# Reading a nanobody interface, side chain by side chain

Our target was a DUF2185 domain-containing protein from Chitinophaga: MNKKFKLSAKEIVDLIPPMGGALATDKITVDGMKIGYMYREKPINELDSGWRFFEGDEGQEYTNNTKNSGVYNVNTIANYDPTIIPYLLMPIGTKMERIPGTNRFKEVFD

Our starting binder was this nanobody: QVQLQESGGGLVQPGGSLRLSCAASGTTFTRKLQGWYRQAPGKERELVASIAILDLTAYAESVEGRFTISRDNVKNTLYLQMNSLKPEDTAMYYCRDLNLQSWGQGTQVTVSS

A model of the two together, with the target as the first chain:
Amino acid sequence: MNKKFKLSAKEIVDLIPPMGGALATDKITVDGMKIGYMYREKPINELDSGWRFFEGDEGQEYTNNTKNSGVYNVNTIANYDPTIIPYLLMPIGTKMERIPGTNRFKEVFD
Amino acid sequence: QVQLQESGGGLVQPGGSLRLSCAASGTTFTRKLQGWYRQAPGKERELVASIAILDLTAYAESVEGRFTISRDNVKNTLYLQMNSLKPEDTAMYYCRDLNLQSWGQGTQVTVSS
């Protein structure tokens, strides 16, 4: 099954310097929804930024299915939703939720 | 090789204001993602404010509403306007562009009662 991404390679422009890879769910890259939840965890290797991006309403069953997600350059995800860019400098351990109806995120804690 | 130079720090009373500047030599800022960090004695360096394309910004909760990040692309300069300063804002302040791996020497801000 081939995913039908909302953005083609020609539509991706350099919005940030190279920053490594990230995980994003298909809600963002296939369904074209805005990012509503994101967190940064310890990178698994030197190519990984540690960033993980979600629409925010994915259930556990959806997220447990690896077919519903992909690995992308952080710049690619920034093209899908540029509102994340000012937050990309946040440290490992950061968890953030979008303030509904805005371009801003707030930090959330356990 | 790009060098970053922070300036504008100093000693100020609580409630006062300072404007920090950051200039780059050797090349133009990329304008993609820039930020201000600070490090207080005995603490880790923390992000204070960032600015991205389309002038999207983010702020640490402790400074939101008091600090404003901005830039002047003609002067190739990044700014941090700091209002309503508190003793807790005392720190060495550093600027950064995401494309650059090194830190400058910083500029000291001291807020004392």

The site, with residues numbered sequentially along each chain, was largely hydrophobic. Target Pro82, Ile85, Pro86 and Tyr87 formed a helical patch, flanked by loops carrying Asp14 to Pro17 and Leu89 to Met90. The nanobody's CDR2 covered the helical patch, while Lys32 and Leu33 of CDR1 and Leu98 and Asn99 of CDR3 reached the loops. From the framework, Leu47 lay against target Leu89 and Met90, and Glu64 formed a salt bridge with target Arg104.

Nobody measured binding here: every structure and outcome came from computational prediction. A script chose the mutations, applying each set to the running best.

## 1. Ser50Tyr + Leu98Gly

The Ser50Tyr + Leu98Gly variant was built from the starting design, and it was predicted to be the far weaker binder. It had no reliable placement on the target. In CDR2, Ser50 had rested against target Pro86 and hydrogen-bonded to its backbone; in CDR3, Leu98 had touched target Pro17 and Leu89. Tyrosine could have crowded the first spot and glycine emptied the second, but this pair could not separate those effects.

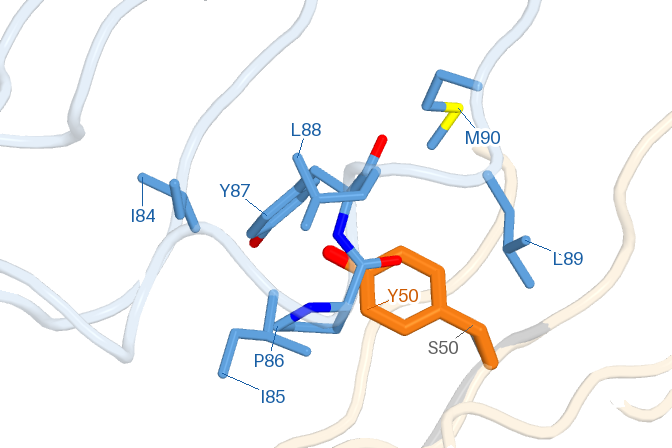
Ser50Tyr, overlaid on the earlier design's pose near target Ile84 to Met90, with the old side chain gray, the new one orange and target residues blue. These views use one predicted model apiece and draw its polar contacts as dashes; some don't hold up in repeat predictions, and the text doesn't count them.

## 2. Ala52Trp

What Ala52Trp did, basically, was reduce predicted binding sharply. The small methyl group of Ala52 had sat against target Ile85 and Pro86, and with tryptophan there, the docking became uncertain. An alanine can look like an invitation to add bulk, but this one probably lay too close to the helix to make room for an indole ring.

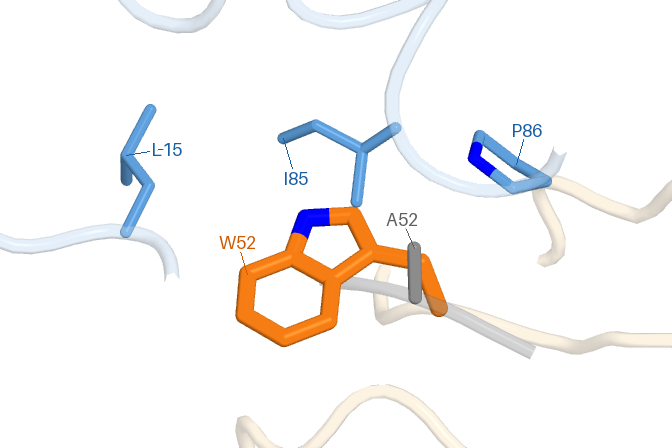
Ala52Trp beside target Leu15, Ile85 and Pro86.

## 3. Gln34Glu + Leu56Tyr

Predicted affinity following Gln34Glu + Leu56Tyr turned out higher, and this variant became the running best. In CDR2, Tyr56 kept leucine's contacts with target Pro82 and Pro86 and added Thr83 and Asn103. In CDR1, Gln34 had only grazed target Leu89, and glutamate made no lasting contact.

Elsewhere, binder Lys32 left target Ile16 and Pro17, and binder Glu61 came near the like charge of target Glu107. The broader coverage at 56 may have outweighed those drawbacks, although neither mutation was tested alone.

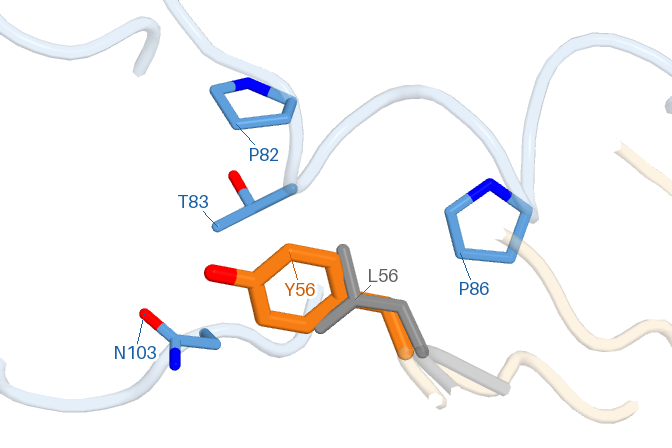
Leu56Tyr with target Pro82, Thr83, Pro86 and Asn103.

## 4. Leu98Phe

Relative to the running best, Leu98Phe made the modelled interaction neither clearly stronger nor weaker, and it was not kept. Leu98 by then touched target Pro17, Met19 and Leu89, whereas phenylalanine retained only Pro17. Binder Glu61 picked up target Phe109, and binder Lys32 lost target Leu15. Since shedding contacts at 98 cost so little, the hydrophobic packing there may have been dispensable.

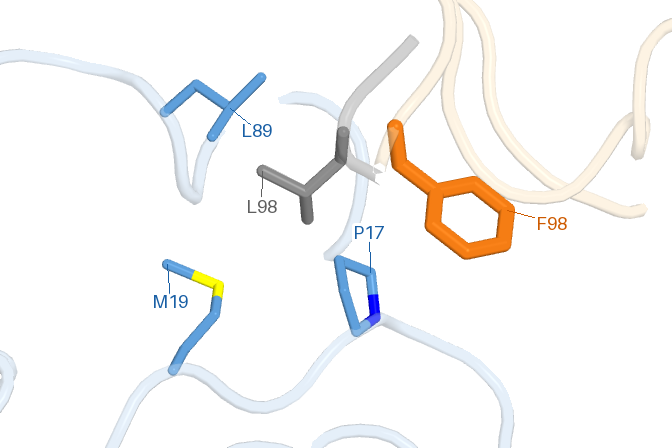
Leu98Phe near target Pro17, Met19 and Leu89.

## 5. Leu98Glu

Consider Leu98Glu, which improved predicted binding and so gave us a new running best. Glutamate stayed against target Leu89 but gave up Pro17 and Met19, and no salt bridge appeared. The contacts therefore did not explain the gain. One possibility is that this position was partly exposed, letting the side chain's methylenes lean on the target while its carboxylate stayed in water.

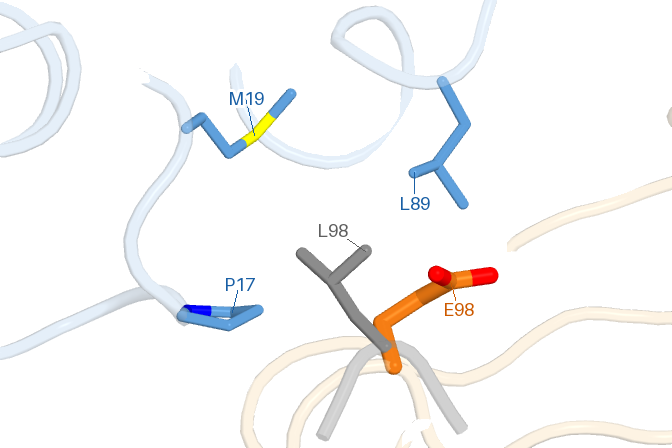
Leu98Glu alongside target Pro17, Met19 and Leu89.

## 6. Ser50Tyr

The Ser50Tyr variant, built from the running best, was by prediction much the weaker binder. Once again, no dependable pose emerged. This time the mutation stood alone, so it was sufficient to cause the loss. Tyrosine has a hydroxyl too, but carries it at the far end of a ring, where it could hardly reproduce serine's short hydrogen bond to the backbone of target Pro86.

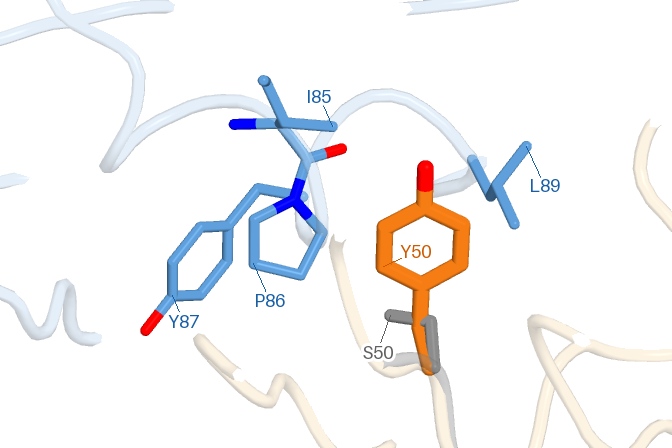
Ser50Tyr, superimposed on the earlier design's pose, with target Ile85, Pro86, Tyr87 and Leu89.

## 7. Tyr56Leu + Asn99Phe + Gln101Lys

What Tyr56Leu + Asn99Phe + Gln101Lys did was boost predicted binding, and all three mutations were carried forward. Back at position 56, leucine held the same target residues as tyrosine had: Pro82, Thr83, Pro86 and Asn103. That wider footprint evidently did not require a ring.

In CDR3, Asn99 had touched only target Pro17, while Phe99 spread across Leu15, Ile16 and Pro17. Lys101 merely brushed Pro17, where glutamine had made no persistent contact. An aromatic face on that hydrophobic loop was the likeliest source of the gain, though this variant did not isolate it.

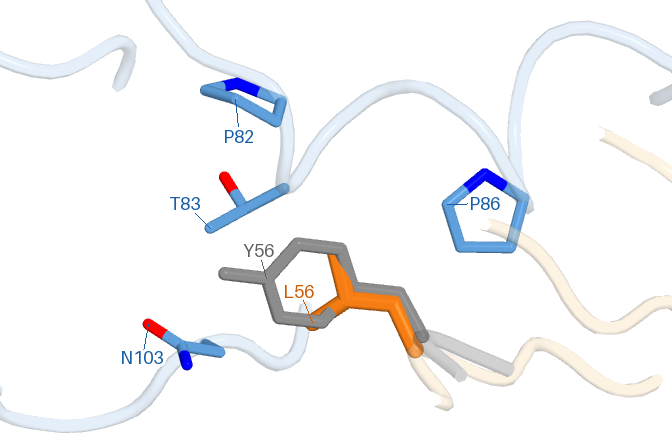
Tyr56Leu among target Pro82, Thr83, Pro86 and Asn103.

## 8. Phe99Trp

Computed affinity following Phe99Trp turned out essentially unchanged, so phenylalanine stayed. Tryptophan covered the same target Leu15, Ile16 and Pro17 and extended to Asp14. There was apparently room for a larger ring, but reaching a charged aspartate may have added little once the hydrophobic surface was covered.

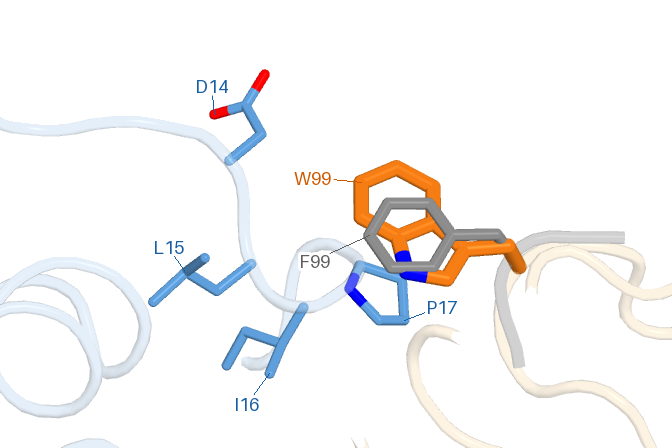
Phe99Trp along target Asp14, Leu15, Ile16 and Pro17.

## 9. Ser50Gly + Ala52Gly + Tyr59His

Relative to the running best, Ser50Gly + Ala52Gly + Tyr59His made the predicted interaction far weaker. Gly50 lost the hydrogen bond to target Pro86 and scarcely reached that residue, while Gly52 only skimmed Ile85 and Pro86. Histidine at 59, like tyrosine before it, hardly touched target Met90.

Binder Lys32 and Ile53 gained contacts with target Leu15 and Pro82, respectively, without rescuing the variant. The small side chains at 50 and 52 seemed to be doing real work, and glycines may also have loosened CDR2.

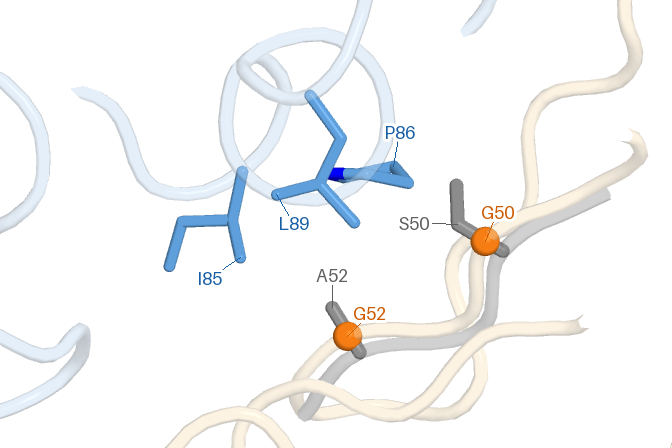
Ala52Gly and Ser50Gly facing target Ile85, Pro86 and Leu89.

## 10. Ser50Lys + Thr57Val

Consider Ser50Lys + Thr57Val, which greatly worsened predicted binding. Lys50 still lay against target Pro86, but the hydrogen bond was gone. In CDR2, Thr57 had been in faint contact with target Pro86 and Tyr87; Val57 instead made a backbone hydrogen bond to Arg104. Meanwhile, binder Leu33 lost target Leu89, and binder Leu47 lost Met90. The long, charged lysine may have pried that hydrophobic region apart, though valine's share remained unknown.

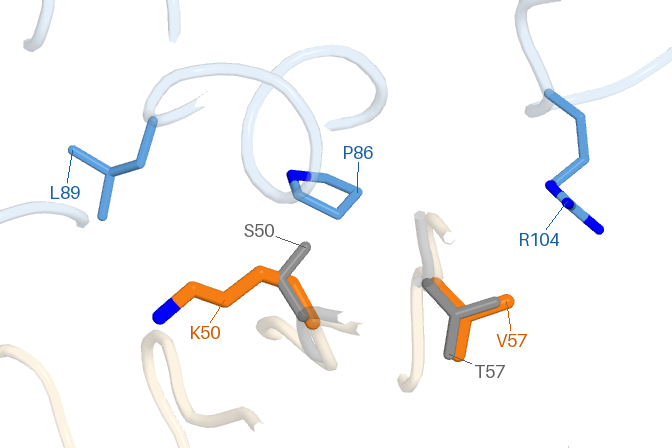
Ser50Lys and Thr57Val with target Pro86, Leu89 and Arg104.

## 11. Ile53Lys + Asp55Gly + Phe99Tyr

The Ile53Lys + Asp55Gly + Phe99Tyr variant came from the running best and was expected to bind far more weakly. Its position on the target was unresolved. In CDR2, Ile53 had bridged target Leu15 and Ile85, while Asp55 had no stable partner on the target. Phe99 had covered target Leu15 to Pro17. Because position 99 had tolerated tryptophan, a charge between two hydrophobic residues was a likelier culprit than tyrosine, although Gly55 could also have altered the loop.

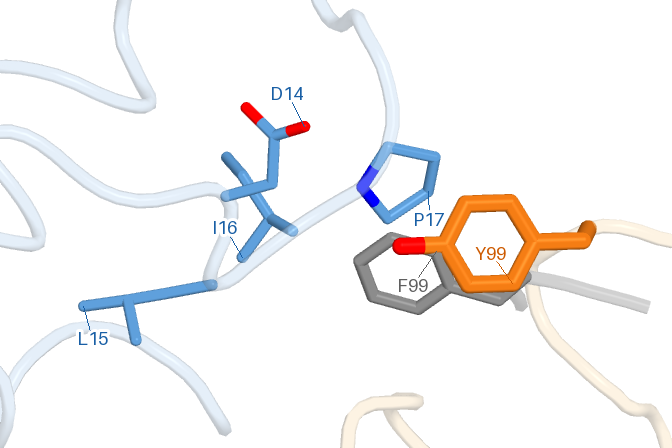
Phe99Tyr, placed on the earlier design's pose, beside target Asp14 to Pro17.

## 12. Leu56Ala

What Leu56Ala did, basically, was cut predicted binding severely. Alanine kept target Pro86 but lost Pro82, Thr83 and Asn103. As a single mutation, this was good evidence that position 56 mattered. Leucine and tyrosine could both span that patch, and a methyl group was presumably too short.

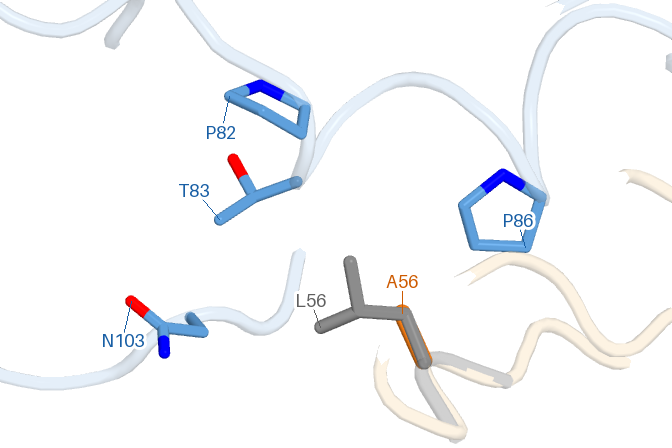
Leu56Ala opposite target Pro82, Thr83, Pro86 and Asn103.

## 13. Leu33Asp + Leu56Val + Tyr59Ile

Predicted affinity following Leu33Asp + Leu56Val + Tyr59Ile turned out much lower. The complex could not be modelled with confidence, so we had only the old contacts to reason from. Leu33 had nestled against target Ile85 and Leu89, an unwelcoming place for a carboxylate. Valine shortened the reach of position 56, and Tyr59 had only brushed target Met90. Either of the first two mutations could plausibly have done the damage.

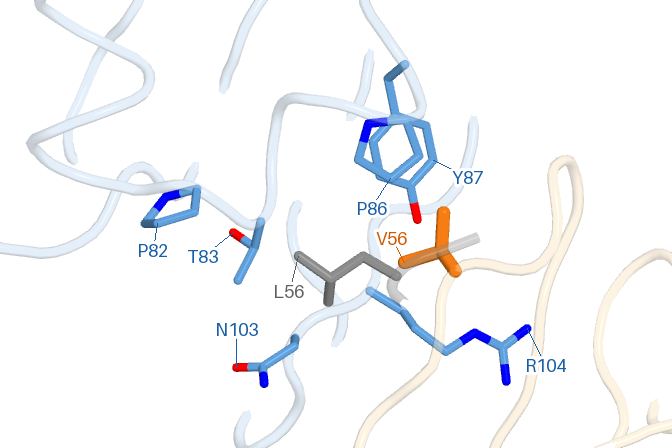
Leu56Val near target Pro82, Thr83, Pro86, Tyr87, Asn103 and Arg104.

## 14. Leu33Phe + Thr57Val + Glu98Thr

Relative to the running best, Leu33Phe + Thr57Val + Glu98Thr made the computed interaction weaker. Phe33 kept target Ile85 and Leu89 and added Ile16, Pro86 and Leu88. Val57 remained marginal, now also grazing target Arg104. Glu98 had been touching both target Pro17 and Leu89, and threonine kept only Pro17.

Binder Ile53 gained target Pro82, but binder Ala52 lost Pro86. The larger ring may have nudged CDR2 out of place, or losing glutamate may have hurt. Either way, more contacts at 33 did not guarantee a better design.

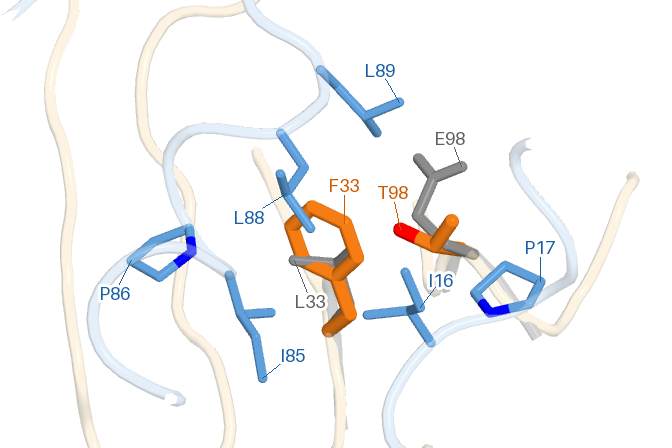
Leu33Phe and Glu98Thr with target Ile16, Pro17, Ile85, Pro86, Leu88 and Leu89.

## 15. Leu56Asp + Phe99Met

Consider Leu56Asp + Phe99Met, which worsened predicted binding. Asp56 still touched target Pro86 and Asn103, and even hydrogen-bonded to the latter, but it abandoned Pro82 and Thr83. Met99 reached the same loop residues as phenylalanine. Binder Ile53 lost target Leu15 and Ile85, while binder Lys32 gained Leu15 and binder Leu54 gained Pro82. A new hydrogen bond apparently could not repay the lost packing, though the flexible methionine may also have contributed.

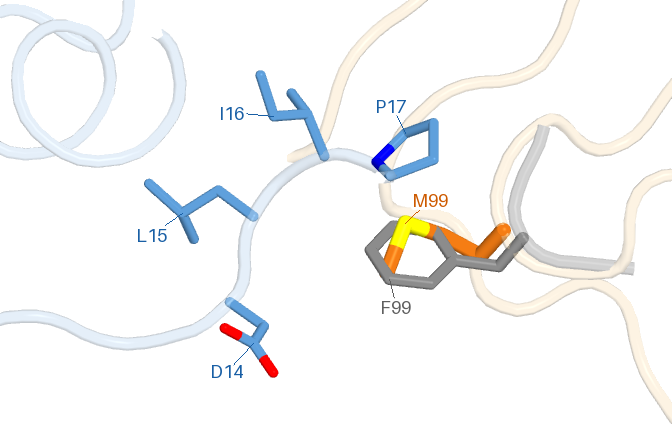
Phe99Met against target Asp14, Leu15, Ile16 and Pro17.

## 16. Glu98Met + Phe99Ser

The Glu98Met + Phe99Ser variant was built from the running best and was modelled as the weaker binder. Met98 kept target Leu89 but lost Pro17. Ser99 let go of target Leu15 and Ile16 and only just reached Pro17. Binder Lys32 gained target Leu15 but lost its hydrogen bond to the Asp14 backbone, and binder Leu56 slipped off Asn103. Uncovering the hydrophobic loop was a plausible cause, though it could not be separated from the loss of Glu98.

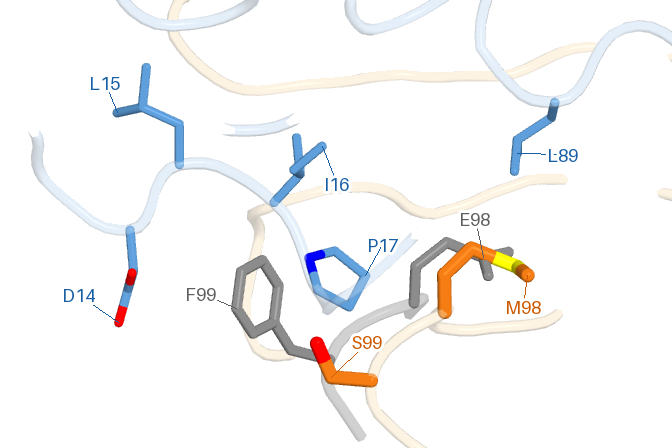
Phe99Ser and Glu98Met near target Asp14 to Pro17 and Leu89.

## What this target wants from a binder

The overall best was variant 7: QVQLQESGGGLVQPGGSLRLSCAASGTTFTRKLEGWYRQAPGKERELVASIAILDLTAYAESVEGRFTISRDNVKNTLYLQMNSLKPEDTAMYYCRDEFLKSWGQGTQVTVSS

It differed from the start by Gln34Glu + Leu98Glu + Asn99Phe + Gln101Lys. Its interface was modelled with confidence, and it was predicted to bind far better than the starting design.

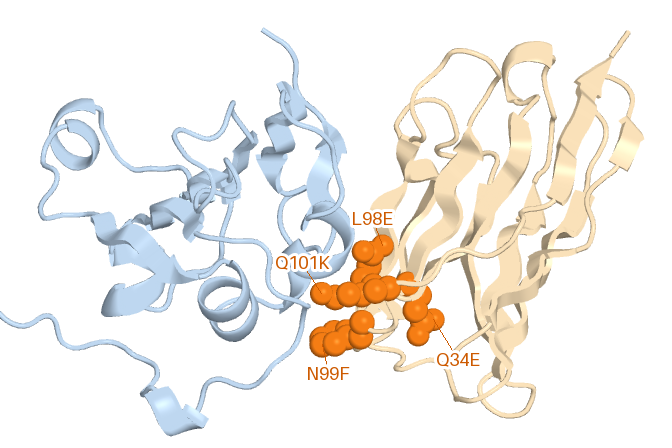
The whole final complex, with the target pale blue, the binder pale orange and the side chains that differ from the start as orange spheres.

The predictions favored a close fit around target Ile85 and Pro86: a small hydrogen-bonding serine at binder position 50, an alanine at 52, and a side chain at 56 long enough to reach Pro82, Thr83 and Asn103, such as leucine or tyrosine. Aliphatic Leu33 and Ile53 completed that core, although they were only changed in combinations. Leu47, Ala58 and the Glu64 salt bridge supported it but were never varied.

In CDR3, the predictions favored phenylalanine or tryptophan at 99, lying over target Leu15 to Pro17. Glutamate did best at 98, for reasons the contacts left open.

They argued against bulk at 50 or 52 and against trimming 56 to alanine. Less directly, they disfavored glycines at 50 and 52, and charges at 33, 50, 53 or 56, where the binder met the target's hydrophobic surface.